# Interface mutations in an antibody Fv designed against yeast LST7

Target, Saccharomyces cerevisiae LST7: MSSTVISLAHFCDKHGPRIISVTQSAEKGTLGEELLVPDYPTESYCESCLLQFPEESTRSMRCFIEDVPFITTQYSSIRYQLLNSIIKRAFSEETMIYDNMPFIFFDDLRGLNLVIGFKLYDENARGNERRYCFILTVDSRSHDDSMKMLSEHWNFIIGGFDKMIAYIKNIHKSEFLGKNKTVENNLETLNNNAFIGSYLRANKSKFGRNLVSLTDDKFLFVRIHKWNSFLLHTVMNENKLP

Starting Fv: VH: QITLKESGPTLVKPTQTLTLTCTFSGFSLSTSGVSVSWIRQPPGKALEWLASIYWEGSKYNNPSLKSRLTVTKDTSKNQVVLTMTNMDPVDTATYYCARLQDYTYFDSWGQGTLVTVSS VL: DIQMTQSPSSLSTSVGDRVTITCRASQGISSYLAWYQQKPGKAPKLLIYEASSLQSGVASRFSGSGSGTDFTFTISSLQPEDVATYFCQQFYSYPRTFGQGTKLEIK

Modelled complex:
Amino acid sequence: MSSTVISLAHFCDKHGPRIISVTQSAEKGTLGEELLVPDYPTESYCESCLLQFPEESTRSMRCFIEDVPFITTQYSSIRYQLLNSIIKRAFSEETMIYDNMPFIFFDDLRGLNLVIGFKLYDENARGNERRYCFILTVDSRSHDDSMKMLSEHWNFIIGGFDKMIAYIKNIHKSEFLGKNKTVENNLETLNNNAFIGSYLRANKSKFGRNLVSLTDDKFLFVRIHKWNSFLLHTVMNENKLP
Amino acid sequence: QITLKESGPTLVKPTQTLTLTCTFSGFSLSTSGVSVSWIRQPPGKALEWLASIYWEGSKYNNPSLKSRLTVTKDTSKNQVVLTMTNMDPVDTATYYCARLQDYTYFDSWGQGTLVTVSS
Amino acid sequence: DIQMTQSPSSLSTSVGDRVTITCRASQGISSYLAWYQQKPGKAPKLLIYEASSLQSGVASRFSGSGSGTDFTFTISSLQPEDVATYFCQQFYSYPRTFGQGTKLEIK
């Protein structure tokens, strides 16, 4: 059973803080079947909250690195209450700046948490912004052991989250600029009030979009799963932990 | 080292059922986004995708052959089995199994087995 | 179903020449296209994935480009071992579909 997990969370306009994905490991040599959880109640998941893979048949991924299974799901039945408490704290803290600056908190309830927040533009969102964070959670009962582990891997974890955030921001920016350039380049159509009204109503009538829609990358969560699995494996690899 | 190998009869009579087995190594069907798929190629003609089966049991069959195809897996034996009913001479082809990676494309192929359907 | 149309159906050219093969999808498929090489009597071999990414172990003279509906496969300087049939394949949706193929020969 892994004591360390990586989460991606956001602040949903409808639901408040919600986990989009959790990546965790199981024991080397097992299949990790206990981490593949049943469906979560659908009323807790809107489009902006959904973990979406290219095919409709799954809401989880499993891969193996050196016989260690890594599983990404939208829900962790093993750590559900803990993770919900963590994201509520992370998004309720007004000190989180959403500028890729790391934020750390620790207590006996939530363990040690390293948080990096970021924002994406979404015209369908309140304030035209969606707030996200990646969270490394170390749920060791020893504060000193958790801090030692984090300090030994600080640059690696921060660099890893920064790279994934930069990737997401870059492909989101490309999708956003392409869409807005089309609207901007049609100036005579913009003088048609009926067209502008119809366009604005379509955008305003939809609830928020998931990251696949915001980036136009149907494989985005496959990439996130594989990257987070790599990060976790490296942190947990005995050859990398003195 | 990923390998796939097709096995089964090379000659089948019209109306009979074809059963082909793909035996593979170097990967597991327990990995998400990975499937073992069947593709055929009639002599001198284009490739035609037949069926795919994923780690959790999801299946996709070519709609043009849907009622004739059954695909199953045995993850512990690293095997995938294709069953195709009511064979006809037009089904004469080389049959390949291949690994589909990350819900995408076929990155590793077996050598193929020629199946001839004739009286 | 998404139809994939290749052009030309066959091509004969000289060693060292630049070879260009095109593939057109019947609807937009973003960049979700792969290119395969198939030598006589052999299984297809993946060369290019996601329209332009070179598969590991594939020579750098092979390249791909395009998005949407129109895609191009290029061999920058034809070598004798490149004699084969080349296929495009979309992985945007099921059923997965292949182009008819382009047979490449040396003069």

The site had two main parts. VH CDR1 and CDR2 met the LST7 loop and strand spanning Pro54 to Phe64. VH CDR3 and VL covered a loop and helix presenting hydrophobic Phe219 and Val222 among basic Lys218, Arg223 and Lys226, and also reached LST7 Glu55.

All structures and binding effects described here were computed, not measured. Each mutant was built on and compared with the reference, the best design so far. Numbering is sequential along each chain, and residues without a VH or VL label belong to LST7.

## 1. VH Gly57Arg + VH Gln101Pro

VH Gly57 had no stable contact, and VH Gln101 grazed Lys226. The mutant came out far behind in the prediction and could not be placed reliably. Proline, which restricts the backbone, may have distorted CDR3.

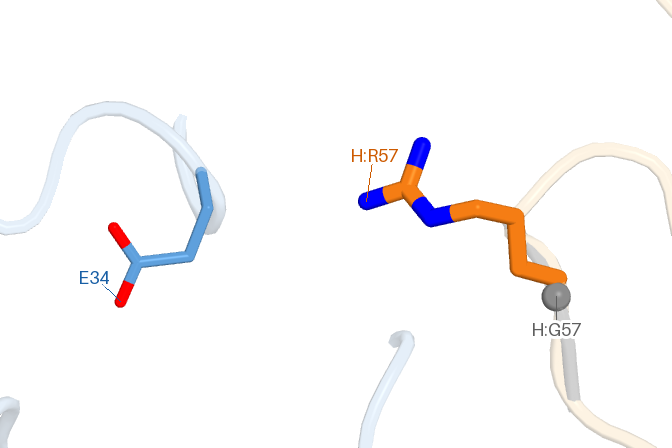
VH Gly57Arg with LST7 Glu34, showing the old side chain in gray, the new in orange and the target in blue. The close-ups each come from a single predicted structure, whose polar contacts are dashed; the text counts only contacts that most of the models share.

## 2. VH Thr31Tyr + VL Tyr92Glu

VH Thr31 rested against Cys63, while the VL Tyr92 backbone hydrogen-bonded to Lys218. The modelled interface deteriorated sharply, leaving no dependable pose. Crowding beside the target strand or loss of the VL aromatic ring could have been responsible.

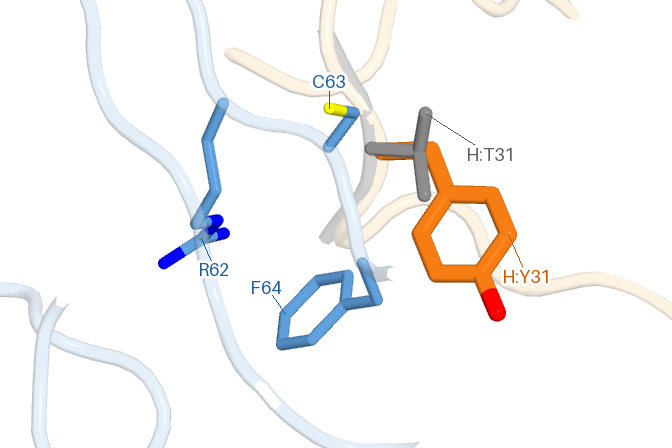
VH Thr31Tyr with LST7 Arg62, Cys63 and Phe64.

## 3. VH Glu56Asp + VH Gly57Asn

In CDR2, VH Glu56 hydrogen-bonded to Ser57 and lay against Thr58; VH Gly57 had no steady partner. This mutant came out ahead in the prediction and became the reference. The shorter VH Asp56 only brushed Thr58, VH Asn57 found no partner, and VH Tyr103 lost its hydrogen bond to Thr58, so the contacts did not explain the gain.

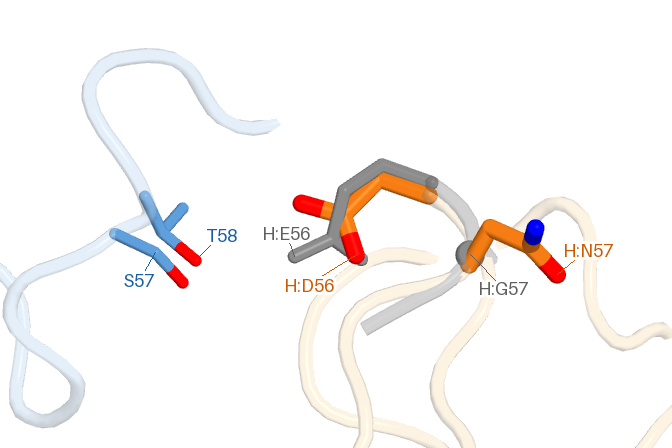
VH Glu56Asp + VH Gly57Asn with LST7 Ser57 and Thr58.

## 4. VH Thr31Asp + VH Ser32Leu + VL Tyr94Asn

VH Thr31 skimmed Arg62 and Phe64, VH Ser32 sat against Met61 and hydrogen-bonded to the Arg62 backbone, and VL Tyr94 contacted Glu55. The prediction put the mutant far behind, without a credible pose. Leucine lacks serine's hydroxyl, and its bulk may have disrupted the close backbone pairing.

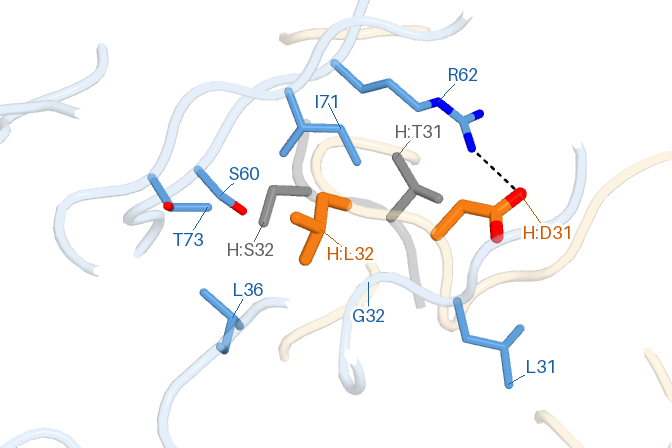
VH Thr31Asp + VH Ser32Leu with LST7 residues including Leu36, Ser60 and Arg62.

## 5. VH Asp102Tyr + VH Tyr103Leu + VL Glu50His

VH Asp102 and VL Glu50 formed salt bridges with Lys226 and Arg223, respectively, and VH Tyr103 lay among Pro54, Glu55, Phe219 and Val222. The modelled interface deteriorated severely. No reliable pose emerged, plausibly because the basic helix lost its acidic partners as the central ring disappeared.

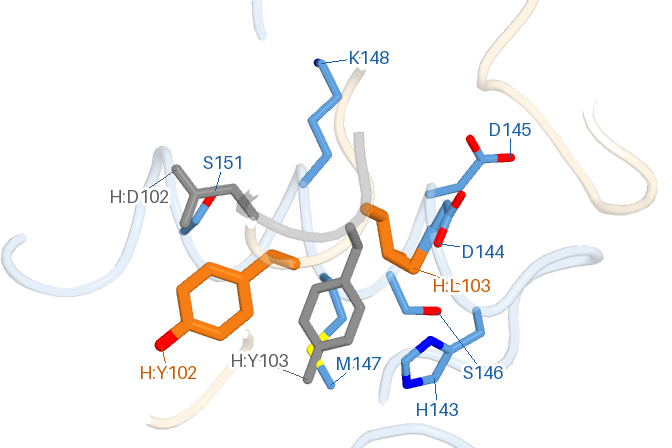
VH Asp102Tyr + VH Tyr103Leu with LST7 His143 to Lys148 and Ser151.

## 6. VH Asp56Glu + VH Asn57Arg + VH Ser58Arg + VL Ser30Asn

VH Asp56, VH Ser58 and VL Ser30 lightly touched Thr58, Ser57 and Asp216, respectively; VH Asn57 had no lasting contact. The mutant came out far ahead in the prediction and was carried forward.

VH Arg58 lay against Ser57 and hydrogen-bonded to it, while VL Asn30 bonded to the side chain and backbone of Asp216. VH Glu56 only grazed Thr58, and VH Arg57 remained unengaged. Longer polar side chains probably closed gaps at the rim, although no mutation was tested alone. Tolerance of VH Arg57 also pointed to proline as the problem in mutant 1.

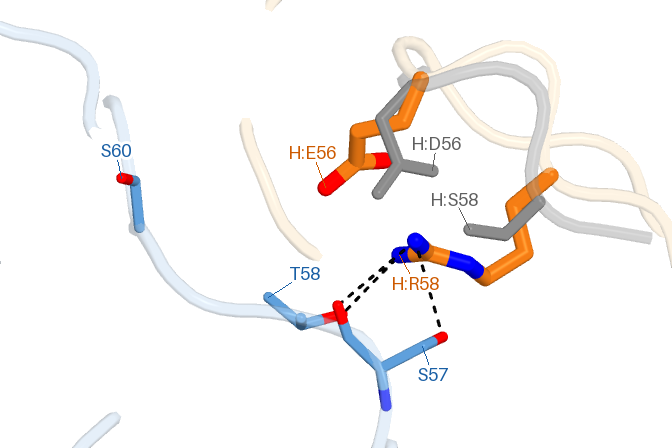
VH Asp56Glu + VH Ser58Arg with LST7 Ser57, Thr58 and Ser60.

## 7. VH Ser30Arg + VH Arg58Lys + VH Lys59Thr

VH Ser30 contacted Phe64 and bonded through its backbone to Arg62, VH Arg58 bonded to Ser57, and VH Lys59 had no steady partner. The prediction was about level, and the reference stood. VH Arg30 reproduced the serine's contacts, VH Lys58 kept the Ser57 bond and added a salt bridge to Glu55, and VH Thr59 stayed unengaged. VH Tyr103 gained Met61 while VL Tyr94 lost Glu55, so the changes may have offset one another.

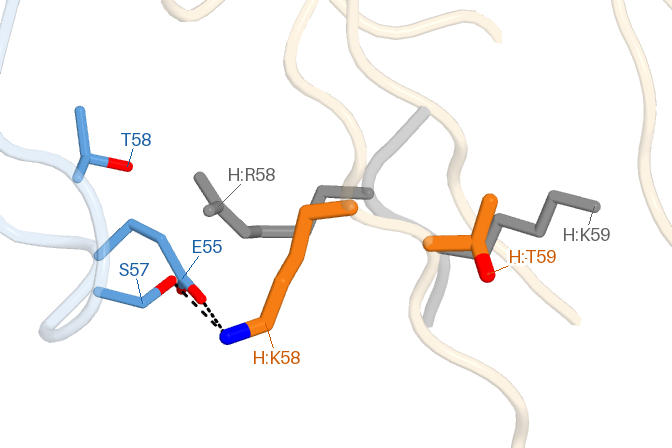
VH Arg58Lys + VH Lys59Thr with LST7 Glu55, Ser57 and Thr58.

## 8. VH Arg58Lys + VH Lys59Thr

These mutations again replaced the Ser57 partner VH Arg58 and its unengaged neighbour. The modelled interface was about as good as before, and the reference was retained. VH Lys58 merely brushed Ser57, and hydrogen bonds from VL Asn30 to Asp216 and VL Tyr32 to Lys218 disappeared. VH Tyr103 possibly compensated by reaching Thr58 and Met61.

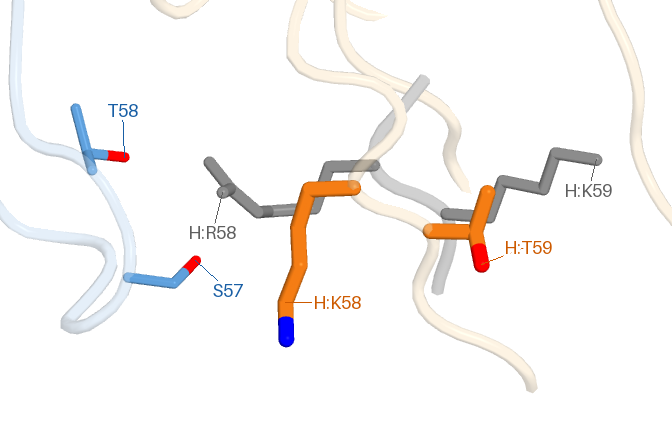
VH Arg58Lys + VH Lys59Thr with LST7 Ser57 and Thr58.

## 9. VH Thr31Tyr + VH Trp55Gln + VL Glu50Tyr

VH Thr31 contacted Cys63, VH Trp55 covered Leu36 and Arg62, and VL Glu50 paired with Arg223. The mutant fell far behind in the prediction, its placement uncertain. Losing aromatic packing and a salt bridge probably undermined both parts of the site.

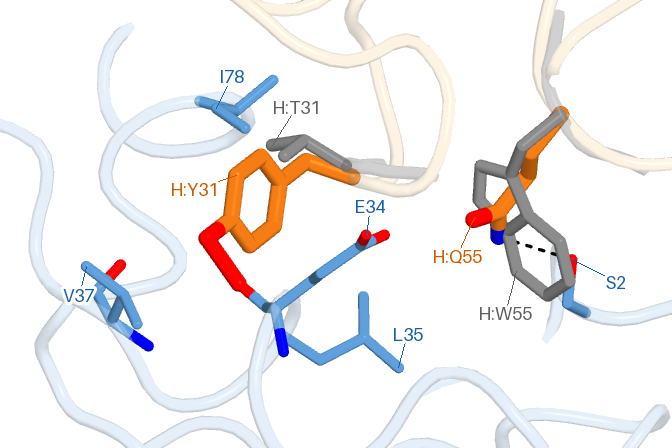
VH Thr31Tyr + VH Trp55Gln with LST7 residues including Glu34, Leu35 and Val37.

## 10. VH Asp102Trp + VL Glu50Asp

VH Asp102 touched Val222 and paired with Lys226, while VL Glu50 paired with Arg223. A large deterioration of the modelled interface followed, with no trustworthy pose. Tryptophan replaced charge with bulk, and the shorter VL Asp50 may have lacked the reach for its salt bridge.

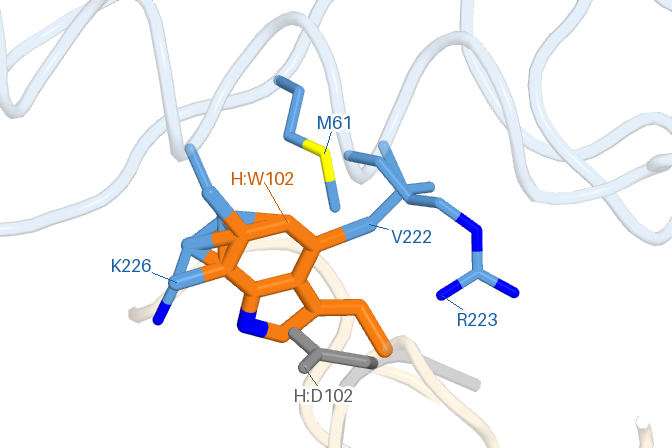
VH Asp102Trp with LST7 Met61, Val222, Arg223 and Lys226.

## 11. VH Ser30Arg + VH Arg58Lys + VL Gln55Glu

VH Ser30 engaged Arg62 and Phe64, VH Arg58 bonded to Ser57, and VL Gln55 had no stable contact. The modelled interface improved, making this mutant the reference.

VH Arg30 kept the serine's contacts and added a salt bridge to Asp67. VH Lys58 only grazed Glu55 and Ser57, and VL Glu55 had no steady partner. VH Tyr103 gained Met61, and VL Tyr94 lost its contact. The bridge may have helped, as might negative charge on VL given the basic helix. VH Arg30 had brought neither bridge nor gain in mutant 7, suggesting that context mattered.

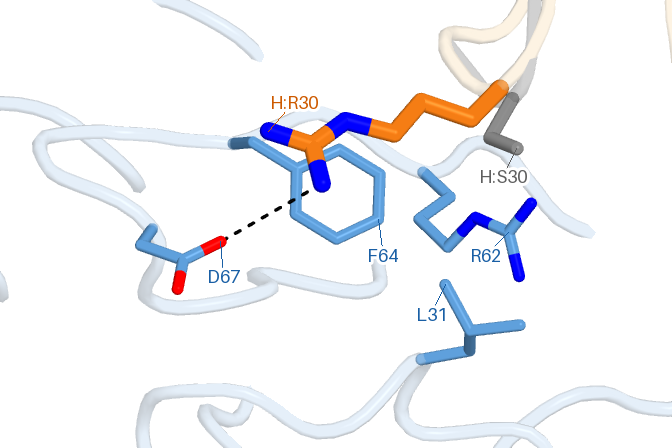
VH Ser30Arg with LST7 Leu31, Arg62, Phe64 and Asp67.

## 12. VH Arg57Gly + VH Lys59Thr + VL Glu55Gln

None of the replaced residues contacted LST7 consistently. The mutant came out behind in the prediction. The new residues were equally unengaged, but VH Arg30 traded its Asp67 bridge for contact with Leu31, and VH Tyr60 lost its hydrogen bond and packing with Glu55. These indirect losses apparently outweighed new contacts from VH Glu56 to Thr58 and VH Lys58 to the Glu55 backbone.

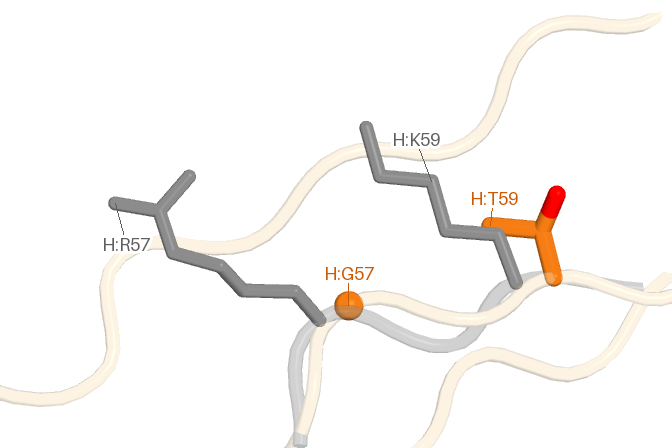
VH Arg57Gly + VH Lys59Thr, with no LST7 residue near enough to draw.

## 13. VH Lys58His + VH Tyr103Asn

VH Lys58 skimmed Glu55 and Ser57, whereas VH Tyr103 nestled among Pro54, Glu55, Met61 and Val222. The prediction left the mutant far behind, with no convincing pose. A small polar asparagine probably could not replace the ring's packing.

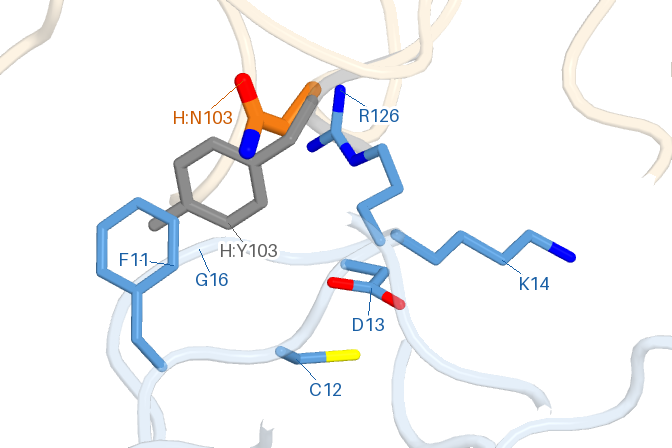
VH Tyr103Asn with LST7 Phe11 to Lys14, Gly16 and Arg126.

## 14. VH Tyr60Ile + VH Tyr103Leu + VL Tyr32Glu

VH Tyr60 bonded to Glu55, VH Tyr103 spanned both parts of the site, and VL Tyr32 engaged Lys218 and Phe219. The modelled interface deteriorated greatly. The Fv adopted a different pose, with VH Ile60 against Glu66 and Phe230, VH Leu103 against Trp227 and Phe230, and VL Glu32 paired with Lys226. Together, the tyrosines probably anchored the original orientation.

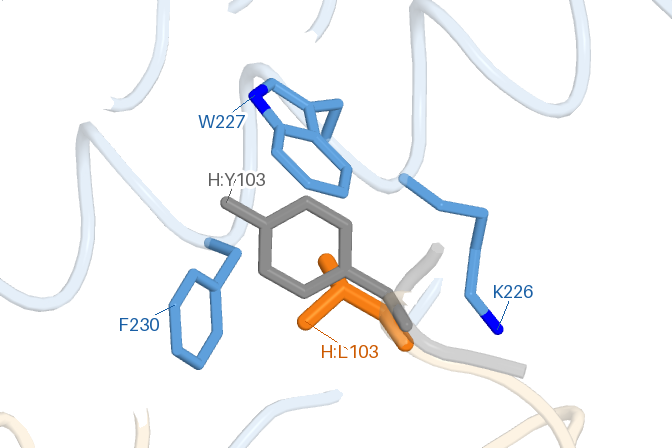
VH Tyr103Leu with LST7 Lys226, Trp227 and Phe230.

## Resulting design and site preferences

Mutant 11 was the best overall, with a confidently modelled interface, and came out far ahead of the starting Fv in the prediction. It carried VH Ser30Arg + VH Gly57Arg + VH Ser58Lys + VL Ser30Asn + VL Gln55Glu.

Final Fv: VH: QITLKESGPTLVKPTQTLTLTCTFSGFSLRTSGVSVSWIRQPPGKALEWLASIYWERKKYNNPSLKSRLTVTKDTSKNQVVLTMTNMDPVDTATYYCARLQDYTYFDSWGQGTLVTVSS VL: DIQMTQSPSSLSTSVGDRVTITCRASQGINSYLAWYQQKPGKAPKLLIYEASSLESGVASRFSGSGSGTDFTFTISSLQPEDVATYFCQQFYSYPRTFGQGTKLEIK

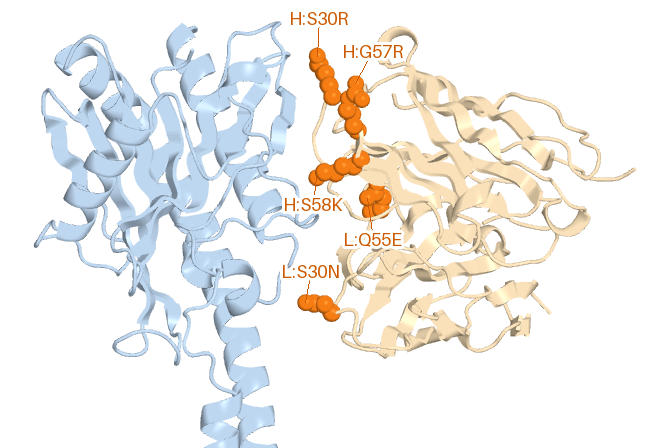
The final complex, with LST7 in pale blue, the Fv in pale orange and side chains differing from the start as orange spheres.

The predictions favored an aromatic core: VH Tyr103 between the two target segments, VL Tyr32 and VL Phe91 on Phe219, VH Trp55 on Leu36 and Arg62, and VH Tyr60 on Glu55. They also favored acidic VH Asp102 and VL Glu50 facing the basic helix, and small VH Thr31 and VH Ser32 along the strand. The clearest contact gains lay at the rim, with basic VH Arg30 near Asp67 and polar VL Asn30 near Asp216, while VH position 58 accepted arginine or lysine.

Because mutations always came in combination, these individual roles remain inferences. The predictions argued against stripping the core rings, removing the helix-facing acids or adding bulk against the strand, and against assuming that residues without direct contacts can be changed freely.